# Designing a nanobody against a Bro-N domain, step by step

The target is a Bro-N domain-containing protein from *Geobacter metallireducens*, and the binder is a nanobody. Both are numbered sequentially along the chain shown.

Target sequence: MSKRLSKDIAGKHVSPFEQIKRTNDAGSEFWSSRDFAQILDYADYRNFEQVVTKARTACFNSGQRIDDHFVDVTEMVDLGSGAKRQVKSVFLSRYACYLIVQNADPSKEIVALGQTYCRLPTA

Starting nanobody: DVQLQASGGGSVQAGGSLRLSCVASQNVFDFPLLGWYRQVPGSQRERVALIVGDYTNYAGSVEGRFTISRDNAKNSIYLQMNNLKPEDSAVYYCRAYRRGDYWGQGTQVTVSS

The site is mostly helical. In the starting model, the nanobody's first loop, CDR1, lies over the target's Gln19, Ile20, Gln38 and Ile39. CDR2 reaches Pro16, His13 and a second patch made of Glu109, Ile110 and Leu113. CDR3 covers Asp35 and Gln38 and ends near Arg22. So the surface mixes greasy patches with polar and charged residues.

Every structure here is a computer model, and every verdict on binding is computed from such models, not measured. Each step alters the template, meaning the best design so far, and a variant replaces it only if its predicted binding is better.

## Step 1: Gly53 and Arg95

Problem: I only have budget for variants that improve binding. Does the variant with serine in place of Gly53 and serine in place of Arg95 qualify?

Solution: It doesn't; predicted binding goes down by a large margin, and the template stays. Gly53, in CDR2, only grazes the target's Pro16. Arg95, at the base of CDR3, hydrogen-bonds to the target's Gln38. The model can't place the variant reliably, so there are no new contacts to compare. Serine is much shorter than arginine and uncharged, so a lost link to Gln38 may be part of the problem, but the two changes came together.

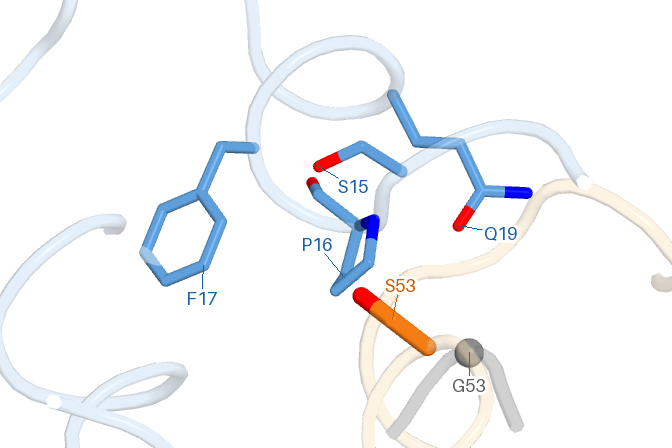
Serine in place of the nanobody's Gly53, laid onto the earlier design's pose, with the old side chain in gray, the new one in orange and the target's Ser15, Pro16, Phe17 and Gln19 in blue. These views use one predicted model apiece and draw its polar contacts as dashes; only those that persist from model to model count as bonds in the text.

## Step 2: Leu33 and Asp101

Problem: Would tryptophan in place of Leu33, together with leucine in place of Asp101, tighten or loosen the grip on the target?

Solution: Loosen it, by a wide predicted margin; the template is unchanged. Leu33, in CDR1, packs against the target's Gln38. Asp101, late in CDR3, lightly touches Asp78 and Gly80. Once both are changed, the modelled binding pose is no longer trustworthy. The old contacts don't say why, or which change matters more.

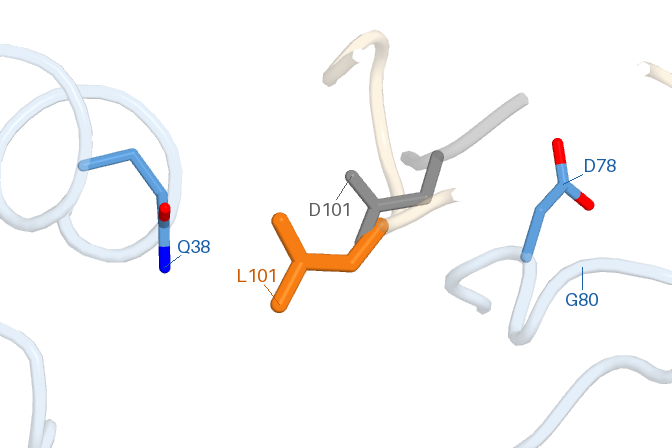
Leucine in place of the nanobody's Asp101, near the target's Gln38, Asp78 and Gly80.

## Step 3: Arg99 and Gly100

Problem: Does the variant with phenylalanine in place of Arg99 and arginine in place of Gly100 gain or lose affinity for the target?

Solution: It gains affinity, according to the prediction, and becomes the new template. In CDR3, Arg99 had been sitting against the target's Arg22, positive beside positive. Phe99 packs on both Ile20 and Arg22. Next door, Gly100 made only a glancing contact with Asp78, whereas Arg100 packs on it and forms a salt bridge. The pose shifts too: Pro32 now also packs on Pro16, Leu33 on Ile39, and Arg98 hydrogen-bonds to the backbone of Gln19. Better-matched charges are a likely reason, though the two changes can't be separated.

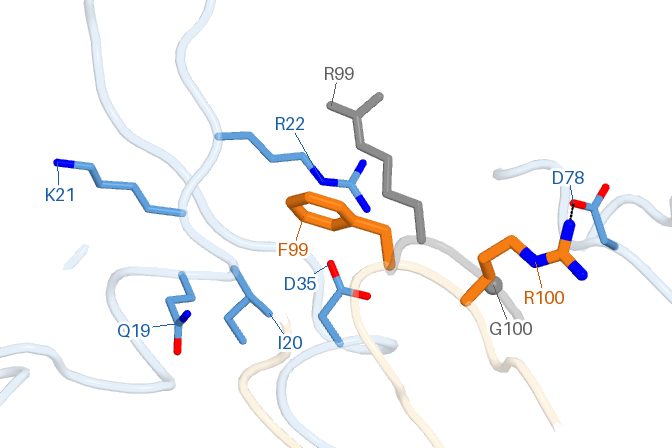
Phenylalanine in place of the nanobody's Arg99 and arginine in place of Gly100, near the target's Gln19, Ile20, Lys21, Arg22, Asp35 and Asp78.

## Step 4: Pro32 and Leu33

Problem: Is the variant with glycine in place of Pro32 and isoleucine in place of Leu33 likely to gain or lose affinity for the target?

Solution: Likely to lose affinity, and the predicted loss is large. The template stays. Pro32 is a hub of CDR1, packing on the target's Pro16, Gln19, Ile20 and Ile39, while Leu33 beside it packs on Ile39. The variant yields no dependable pose. Glycine has no side chain to fill that greasy patch, which may account for some of the loss; the swap at Leu33 is harder to judge.

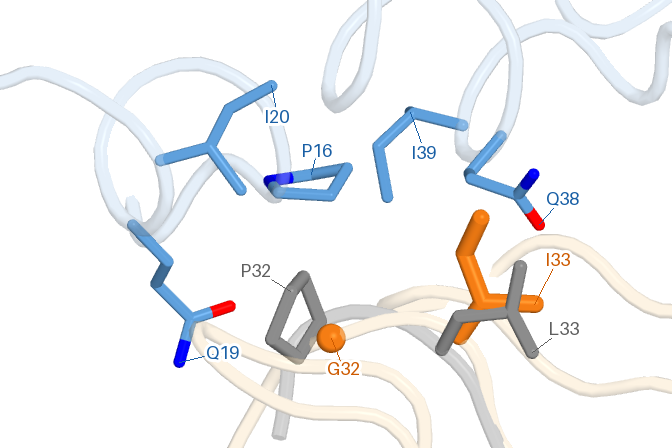
Glycine in place of the nanobody's Pro32 and isoleucine in place of Leu33, laid onto the earlier design's pose near the target's Pro16, Gln19, Ile20, Gln38 and Ile39.

## Step 5: Phe31, Thr56, Tyr97 and Phe99

Problem: I only have budget for variants that improve binding. Does this one qualify: leucine in place of Phe31, proline in place of Thr56, tryptophan in place of Tyr97 and arginine in place of Phe99?

Solution: It doesn't; predicted binding drops sharply and the template holds. Phe31 only skims Gln19, and Thr56 has no lasting contact with the target. The CDR3 pair does more: Tyr97 hydrogen-bonds to Asp35 and packs on Asp35 and Gln38, while Phe99 packs on Ile20 and Arg22. The model finds no convincing arrangement for the variant. Arg99 would again put a positive charge near Arg22, a plausible cost, but four changes at once leave the blame open.

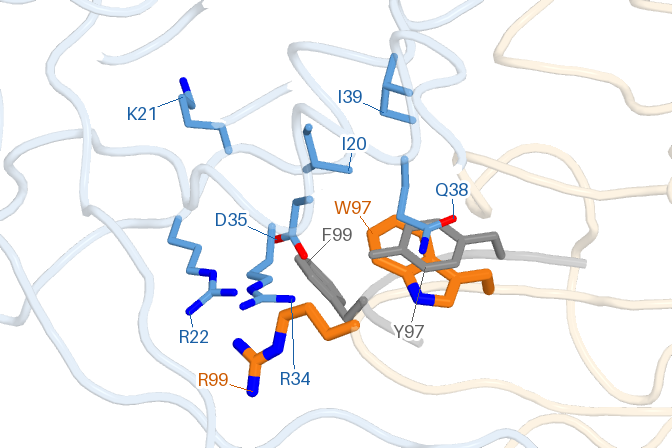
Tryptophan in place of the nanobody's Tyr97 and arginine in place of Phe99, near the target's Ile20, Lys21, Arg22, Arg34, Asp35, Gln38 and Ile39.

## Step 6: Phe31 and Asp54

Problem: Would isoleucine in place of Phe31, with glutamate in place of Asp54, tighten or loosen the grip on the target?

Solution: Tighten it, the prediction says, and this variant becomes the template. The contacts hardly show why. Ile31 skims Gln19 just as Phe31 did. In CDR2, neither Asp54 nor Glu54 holds a steady contact in these models. The one listed gain is elsewhere, where the nanobody's Phe29 now packs on Lys12. The result is best taken as a gain for the pair, without a clear mechanism.

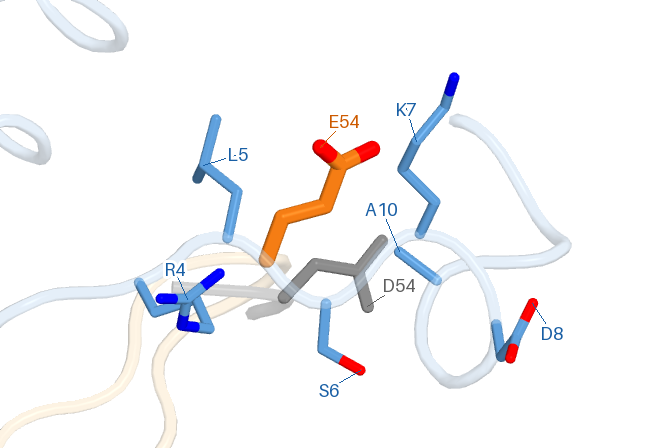
Glutamate in place of the nanobody's Asp54, near the target's Arg4, Leu5, Ser6, Lys7, Asp8 and Ala10.

## Step 7: Leu50 and Asp101

Problem: Does the variant with tryptophan in place of Leu50 and serine in place of Asp101 gain or lose affinity for the target?

Solution: It loses affinity in the prediction, so the template stays. At the start of CDR2, Leu50 just brushes Asp41, and Trp50 packs on it properly. Tyr55 also picks up Leu113. Ser101 touches Asp78 as lightly as Asp101 did. Against those gains, Arg98 loses its hydrogen bond to the backbone of Gln19. That may or may not be the cause; the contacts alone don't settle it.

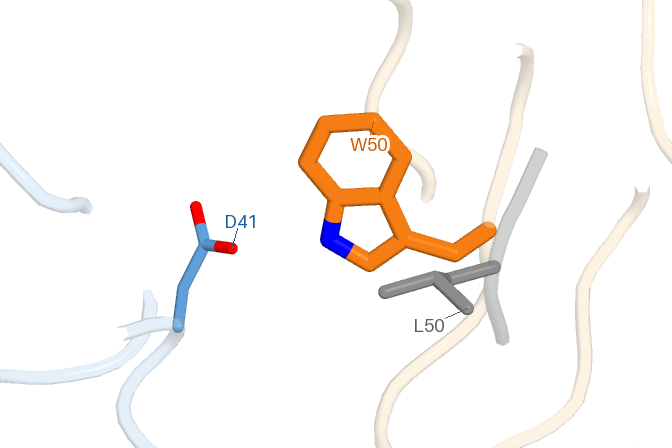
Tryptophan in place of the nanobody's Leu50, near the target's Asp41.

## Step 8: Phe29 and Asp101

Problem: Is the variant with tryptophan in place of Phe29 and glutamate in place of Asp101 likely to gain or lose affinity for the target?

Solution: Likely to lose affinity, with a large predicted drop. The template is kept. Phe29, in CDR1, packs on Lys12, and its backbone hydrogen-bonds to Gln19. Trp29 keeps the backbone bond but packs on His13 instead. Glu101 still only grazes Asp78, now with a touch of Gly80. Arg98 again loses its bond to the backbone of Gln19. These are modest differences for so large a fall, and they don't fully explain it.

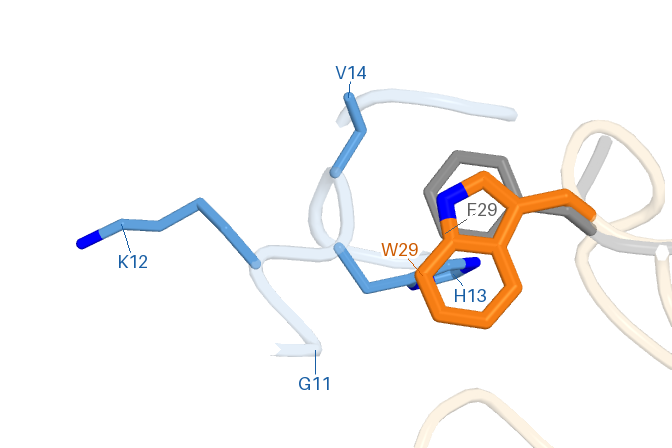
Tryptophan in place of the nanobody's Phe29, near the target's Gly11, Lys12, His13 and Val14.

## Step 9: Tyr55, Asn57, Arg95 and Arg100

Problem: I only have budget for variants that improve binding. Does this one qualify: asparagine in place of Tyr55, proline in place of Asn57, leucine in place of Arg95 and tyrosine in place of Arg100?

Solution: It doesn't; predicted binding falls a long way, and the template remains. In CDR2, Tyr55 hydrogen-bonds to Asp41 and packs on Ile110, while Asn57 makes slight contact with Asp41. In CDR3, Arg95 hydrogen-bonds to Gln38, and Arg100 holds its salt bridge with Asp78 despite sitting near the positive Lys84. The variant has no reliable modelled pose. Neither Leu95 nor Tyr100 carries the charge it replaces, which may hurt, but the four effects are tangled.

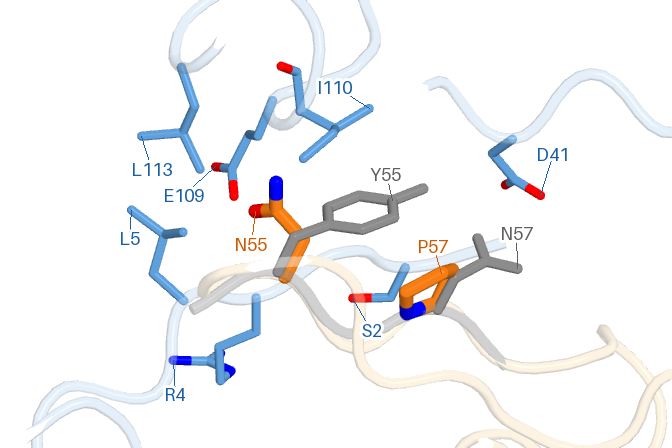
Asparagine in place of the nanobody's Tyr55 and proline in place of Asn57, laid onto the earlier design's pose near the target's Ser2, Arg4, Leu5, Asp41, Glu109, Ile110 and Leu113.

## Step 10: Phe29 and Phe99

Problem: Would isoleucine in place of Phe29, with leucine in place of Phe99, tighten or loosen the grip on the target?

Solution: Loosen it, by a large predicted margin, so the template stands. Ile29 keeps the backbone hydrogen bond to Gln19 but no longer packs on Lys12. Leu99 still packs on Arg22 but gives up Ile20. The pose also shifts, taking Arg100 away from Lys84. Both replacements are smaller and lack an aromatic ring, which probably leaves less surface to pack with.

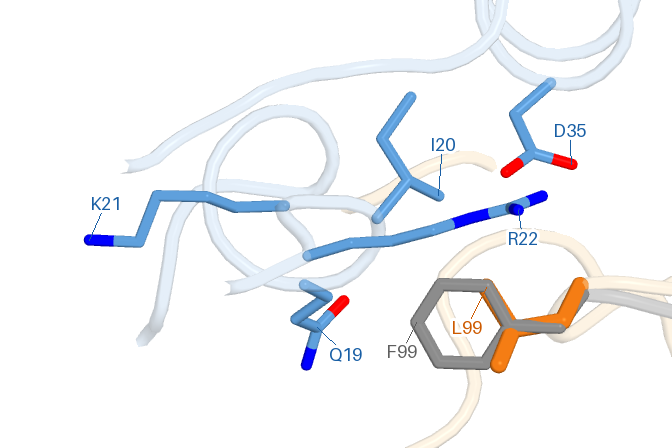
Leucine in place of the nanobody's Phe99, near the target's Gln19, Ile20, Lys21, Arg22 and Asp35.

## Step 11: Tyr97 and Arg100

Problem: Does the variant with arginine in place of Tyr97 and glutamate in place of Arg100 gain or lose affinity for the target?

Solution: It loses affinity, and by a lot, in the prediction. The template doesn't change. Tyr97 both bonds to Asp35 and packs on Asp35 and Gln38; Arg100 pairs with Asp78. No credible pose comes back for the variant. Glu100 would set a negative charge beside the negative Asp78, a likely penalty, although the change at Tyr97 could matter as much.

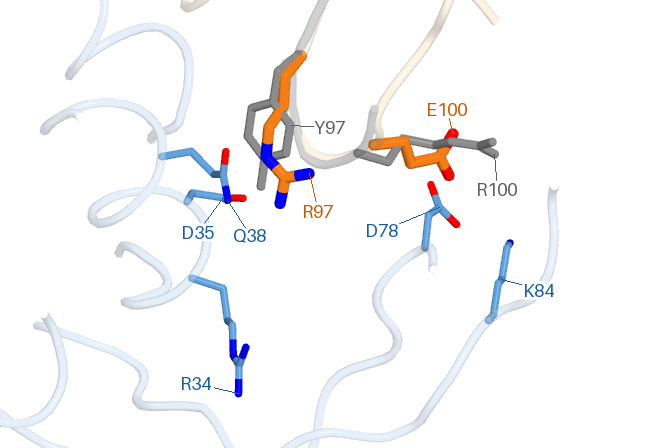
Arginine in place of the nanobody's Tyr97 and glutamate in place of Arg100, laid onto the earlier design's pose near the target's Arg34, Asp35, Gln38, Asp78 and Lys84.

## Step 12: Pro32 and Tyr55

Problem: Is the variant with arginine in place of Pro32 and histidine in place of Tyr55 likely to gain or lose affinity for the target?

Solution: Likely to lose affinity, and the expected loss is large; the template stays. Pro32 packs among Pro16, Gln19, Ile20 and Ile39, and Tyr55 bonds to Asp41 and packs on Ile110. The model offers no pose worth trusting for the variant. A long, charged arginine suits a compact, largely greasy patch poorly, which is a reasonable guess at part of the trouble.

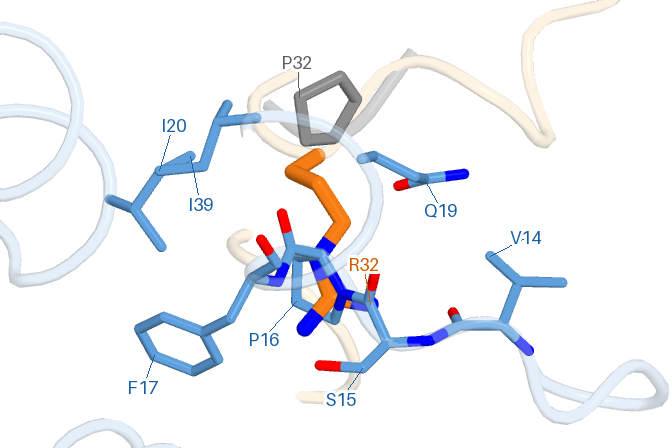
Arginine in place of the nanobody's Pro32, laid onto the earlier design's pose near the target's Val14, Ser15, Pro16, Phe17, Gln19, Ile20 and Ile39.

## Step 13: Leu50, Tyr55, Asn57 and Arg98

Problem: I only have budget for variants that improve binding. Does this one qualify: tryptophan in place of Leu50, lysine in place of Tyr55, arginine in place of Asn57 and lysine in place of Arg98?

Solution: It qualifies; predicted binding goes up, and this is the new template. Lys55 swaps Tyr55's contacts with Asp41 and Ile110 for packing on Glu109 and Leu113, plus a salt bridge to Glu109. Arg57 adds another salt bridge to Glu109, where Asn57 had only brushed Asp41. Trp50 touches Asp41 no more than Leu50 did. There are losses too: Lys98 gives up Arg98's bond to the backbone of Gln19, and Leu33 stops packing on Ile39 as the pose shifts. Two positive charges meeting a negative one is the likeliest source of the gain, though the four changes were not separated.

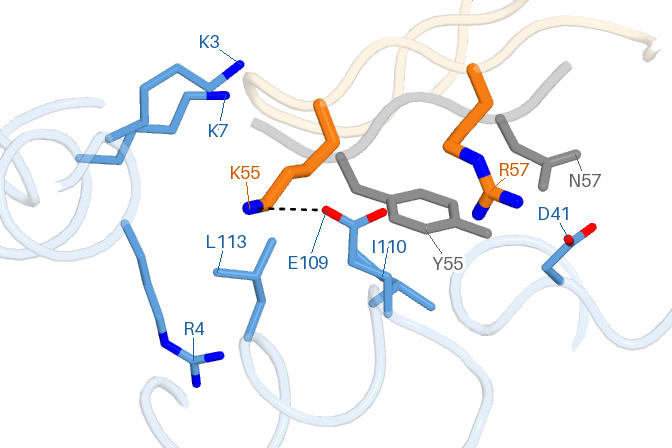
Lysine in place of the nanobody's Tyr55 and arginine in place of Asn57, near the target's Lys3, Arg4, Lys7, Asp41, Glu109, Ile110 and Leu113.

## Step 14: Ile31, Gly53, Lys55 and Arg100

Problem: Would this set tighten or loosen the grip on the target: leucine in place of Ile31, aspartate in place of Gly53, asparagine in place of Lys55 and lysine in place of Arg100?

Solution: Loosen it, with a large predicted loss, so the template holds. Asp53 actually gains contacts, a hydrogen bond to His13 and packing on His13 and Pro16. Leu31 skims Gln19 as before, and Lys100 sits near Lys84 just as Arg100 does. The damage shows at Glu109: Asn55 only grazes it, and Arg57 loses its salt bridge as well. An uncharged asparagine can't form a salt bridge, which probably explains some of the drop.

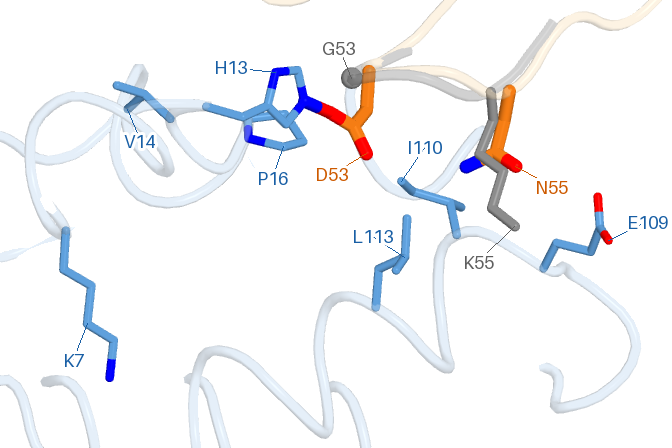
Aspartate in place of the nanobody's Gly53 and asparagine in place of Lys55, near the target's Lys7, His13, Val14, Pro16, Glu109, Ile110 and Leu113.

## Step 15: Phe29 and Tyr97

Problem: Does the variant with valine in place of Phe29 and threonine in place of Tyr97 gain or lose affinity for the target?

Solution: It loses affinity, heavily, in the prediction, and the template stays. Phe29 now contributes its backbone hydrogen bond to Gln19, while Tyr97 still bonds to Asp35 and packs on Asp35 and Gln38. The variant can't be placed with any certainty. Threonine keeps a hydroxyl but has no aromatic ring, so lost packing is a fair suspicion. The valine may contribute too.

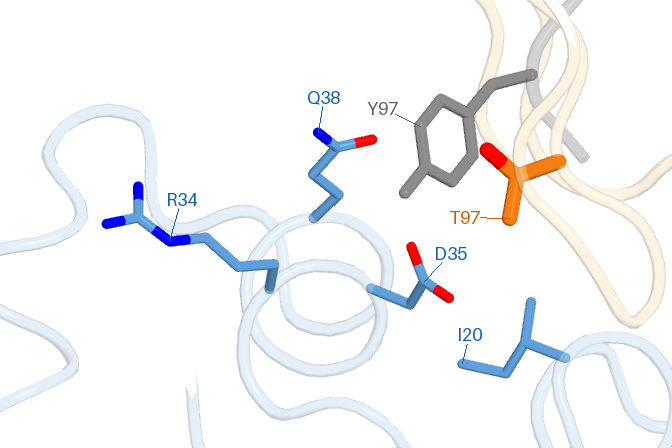
Threonine in place of the nanobody's Tyr97, near the target's Ile20, Arg34, Asp35 and Gln38.

## Step 16: Asp30, Leu33, Val52 and Arg57

Problem: Is this variant likely to gain or lose affinity for the target: valine in place of Asp30, lysine in place of Leu33, alanine in place of Val52 and glutamine in place of Arg57?

Solution: Likely to lose affinity, by a large predicted margin. The template is unchanged. Asp30 and Leu33 make only light contacts, with Gln19 and with Gln38 and Ile39. Val52 packs on Pro16 and Ile110, and Arg57 has its salt bridge to Glu109. The model gives no firm pose for the variant. Glutamine is uncharged and can't replace that salt bridge, one probable cost among four changes.

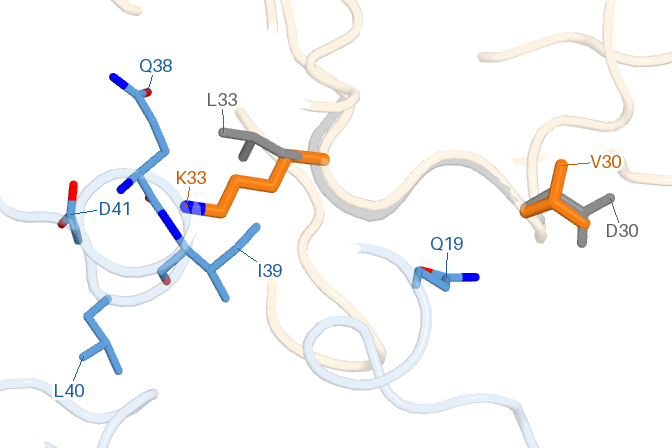
Valine in place of the nanobody's Asp30 and lysine in place of Leu33, laid onto the earlier design's pose near the target's Gln19, Gln38, Ile39, Leu40 and Asp41.

## Step 17: Ile31, Leu33, Tyr97 and Arg100

Problem: I only have budget for variants that improve binding. Does this one qualify: valine in place of Ile31, methionine in place of Leu33, tryptophan in place of Tyr97 and histidine in place of Arg100?

Solution: It doesn't; predicted binding goes down steeply, and the template stays. Ile31 and Leu33 touch the target only lightly, and Arg100 sits near Lys84 without a favorable partner. Tyr97 has the most to lose, with its bond to Asp35 and its packing on Asp35 and Gln38. The modelled pose falls apart. Tryptophan keeps an aromatic ring but lacks tyrosine's hydroxyl, which may be why it fails to stand in.

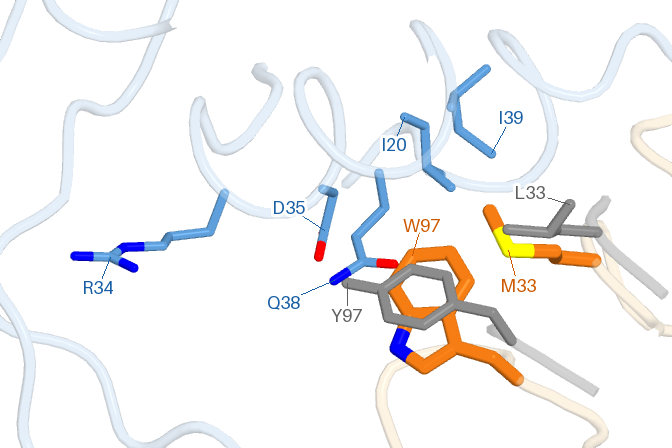
Tryptophan in place of the nanobody's Tyr97 and methionine in place of Leu33, near the target's Ile20, Arg34, Asp35, Gln38 and Ile39.

## The best design

The template from step 13 is the overall best, and it is predicted to bind far better than the starting nanobody. Its modelled interface earns only moderate confidence.

Final nanobody: DVQLQASGGGSVQAGGSLRLSCVASQNVFDIPLLGWYRQVPGSQRERVAWIVGEKTRYAGSVEGRFTISRDNAKNSIYLQMNNLKPEDSAVYYCRAYKFRDYWGQGTQVTVSS

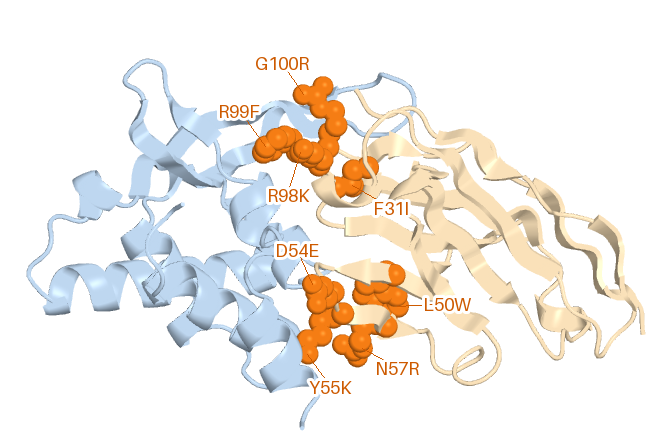
The whole final complex, with the target in pale blue, the nanobody in pale orange and the side chains that differ from the start as orange spheres.

## What this target wants from a binder

The predictions favor a nanobody that matches each patch of the site with its own chemistry. Nearly all changes came in groups, so these lessons are leanings, not proofs.

At the center, keep Tyr97 against the target's Asp35 and Gln38. Tryptophan, arginine and threonine all appeared there in much weaker variants, which fits a need for both ring and hydroxyl. Keep Arg95 for its bond to Gln38; serine and leucine both coincided with large losses. Beside them, position 99 favors phenylalanine, which packs on Ile20 and Arg22. Avoid a positive charge there, and expect leucine to cover less.

In CDR1, Pro32 suits the patch of Pro16, Gln19, Ile20 and Ile39, where neither glycine nor arginine appeared in a successful variant. Leave Phe29 and Leu33 alone as well: every replacement tried came with a large loss, even when the contacts didn't show why.

In CDR2, aim positive side chains at Glu109. Lys55 and Arg57 both do this in the best design, and variants that put an uncharged residue at either position after that fared much worse. Val52 adds packing on Pro16 and Ile110, and shrinking it to alanine was part of a failed set.

Position 100 is less clear. Arginine arrived with a gain and a salt bridge to Asp78, but in the final model it sits near Lys84 instead. Still, tyrosine, glutamate, lysine and histidine all came with large losses, so arginine remains the safer choice. Finally, a new contact is not enough by itself: Trp50 and Asp53 each gained some in variants that were predicted to bind worse.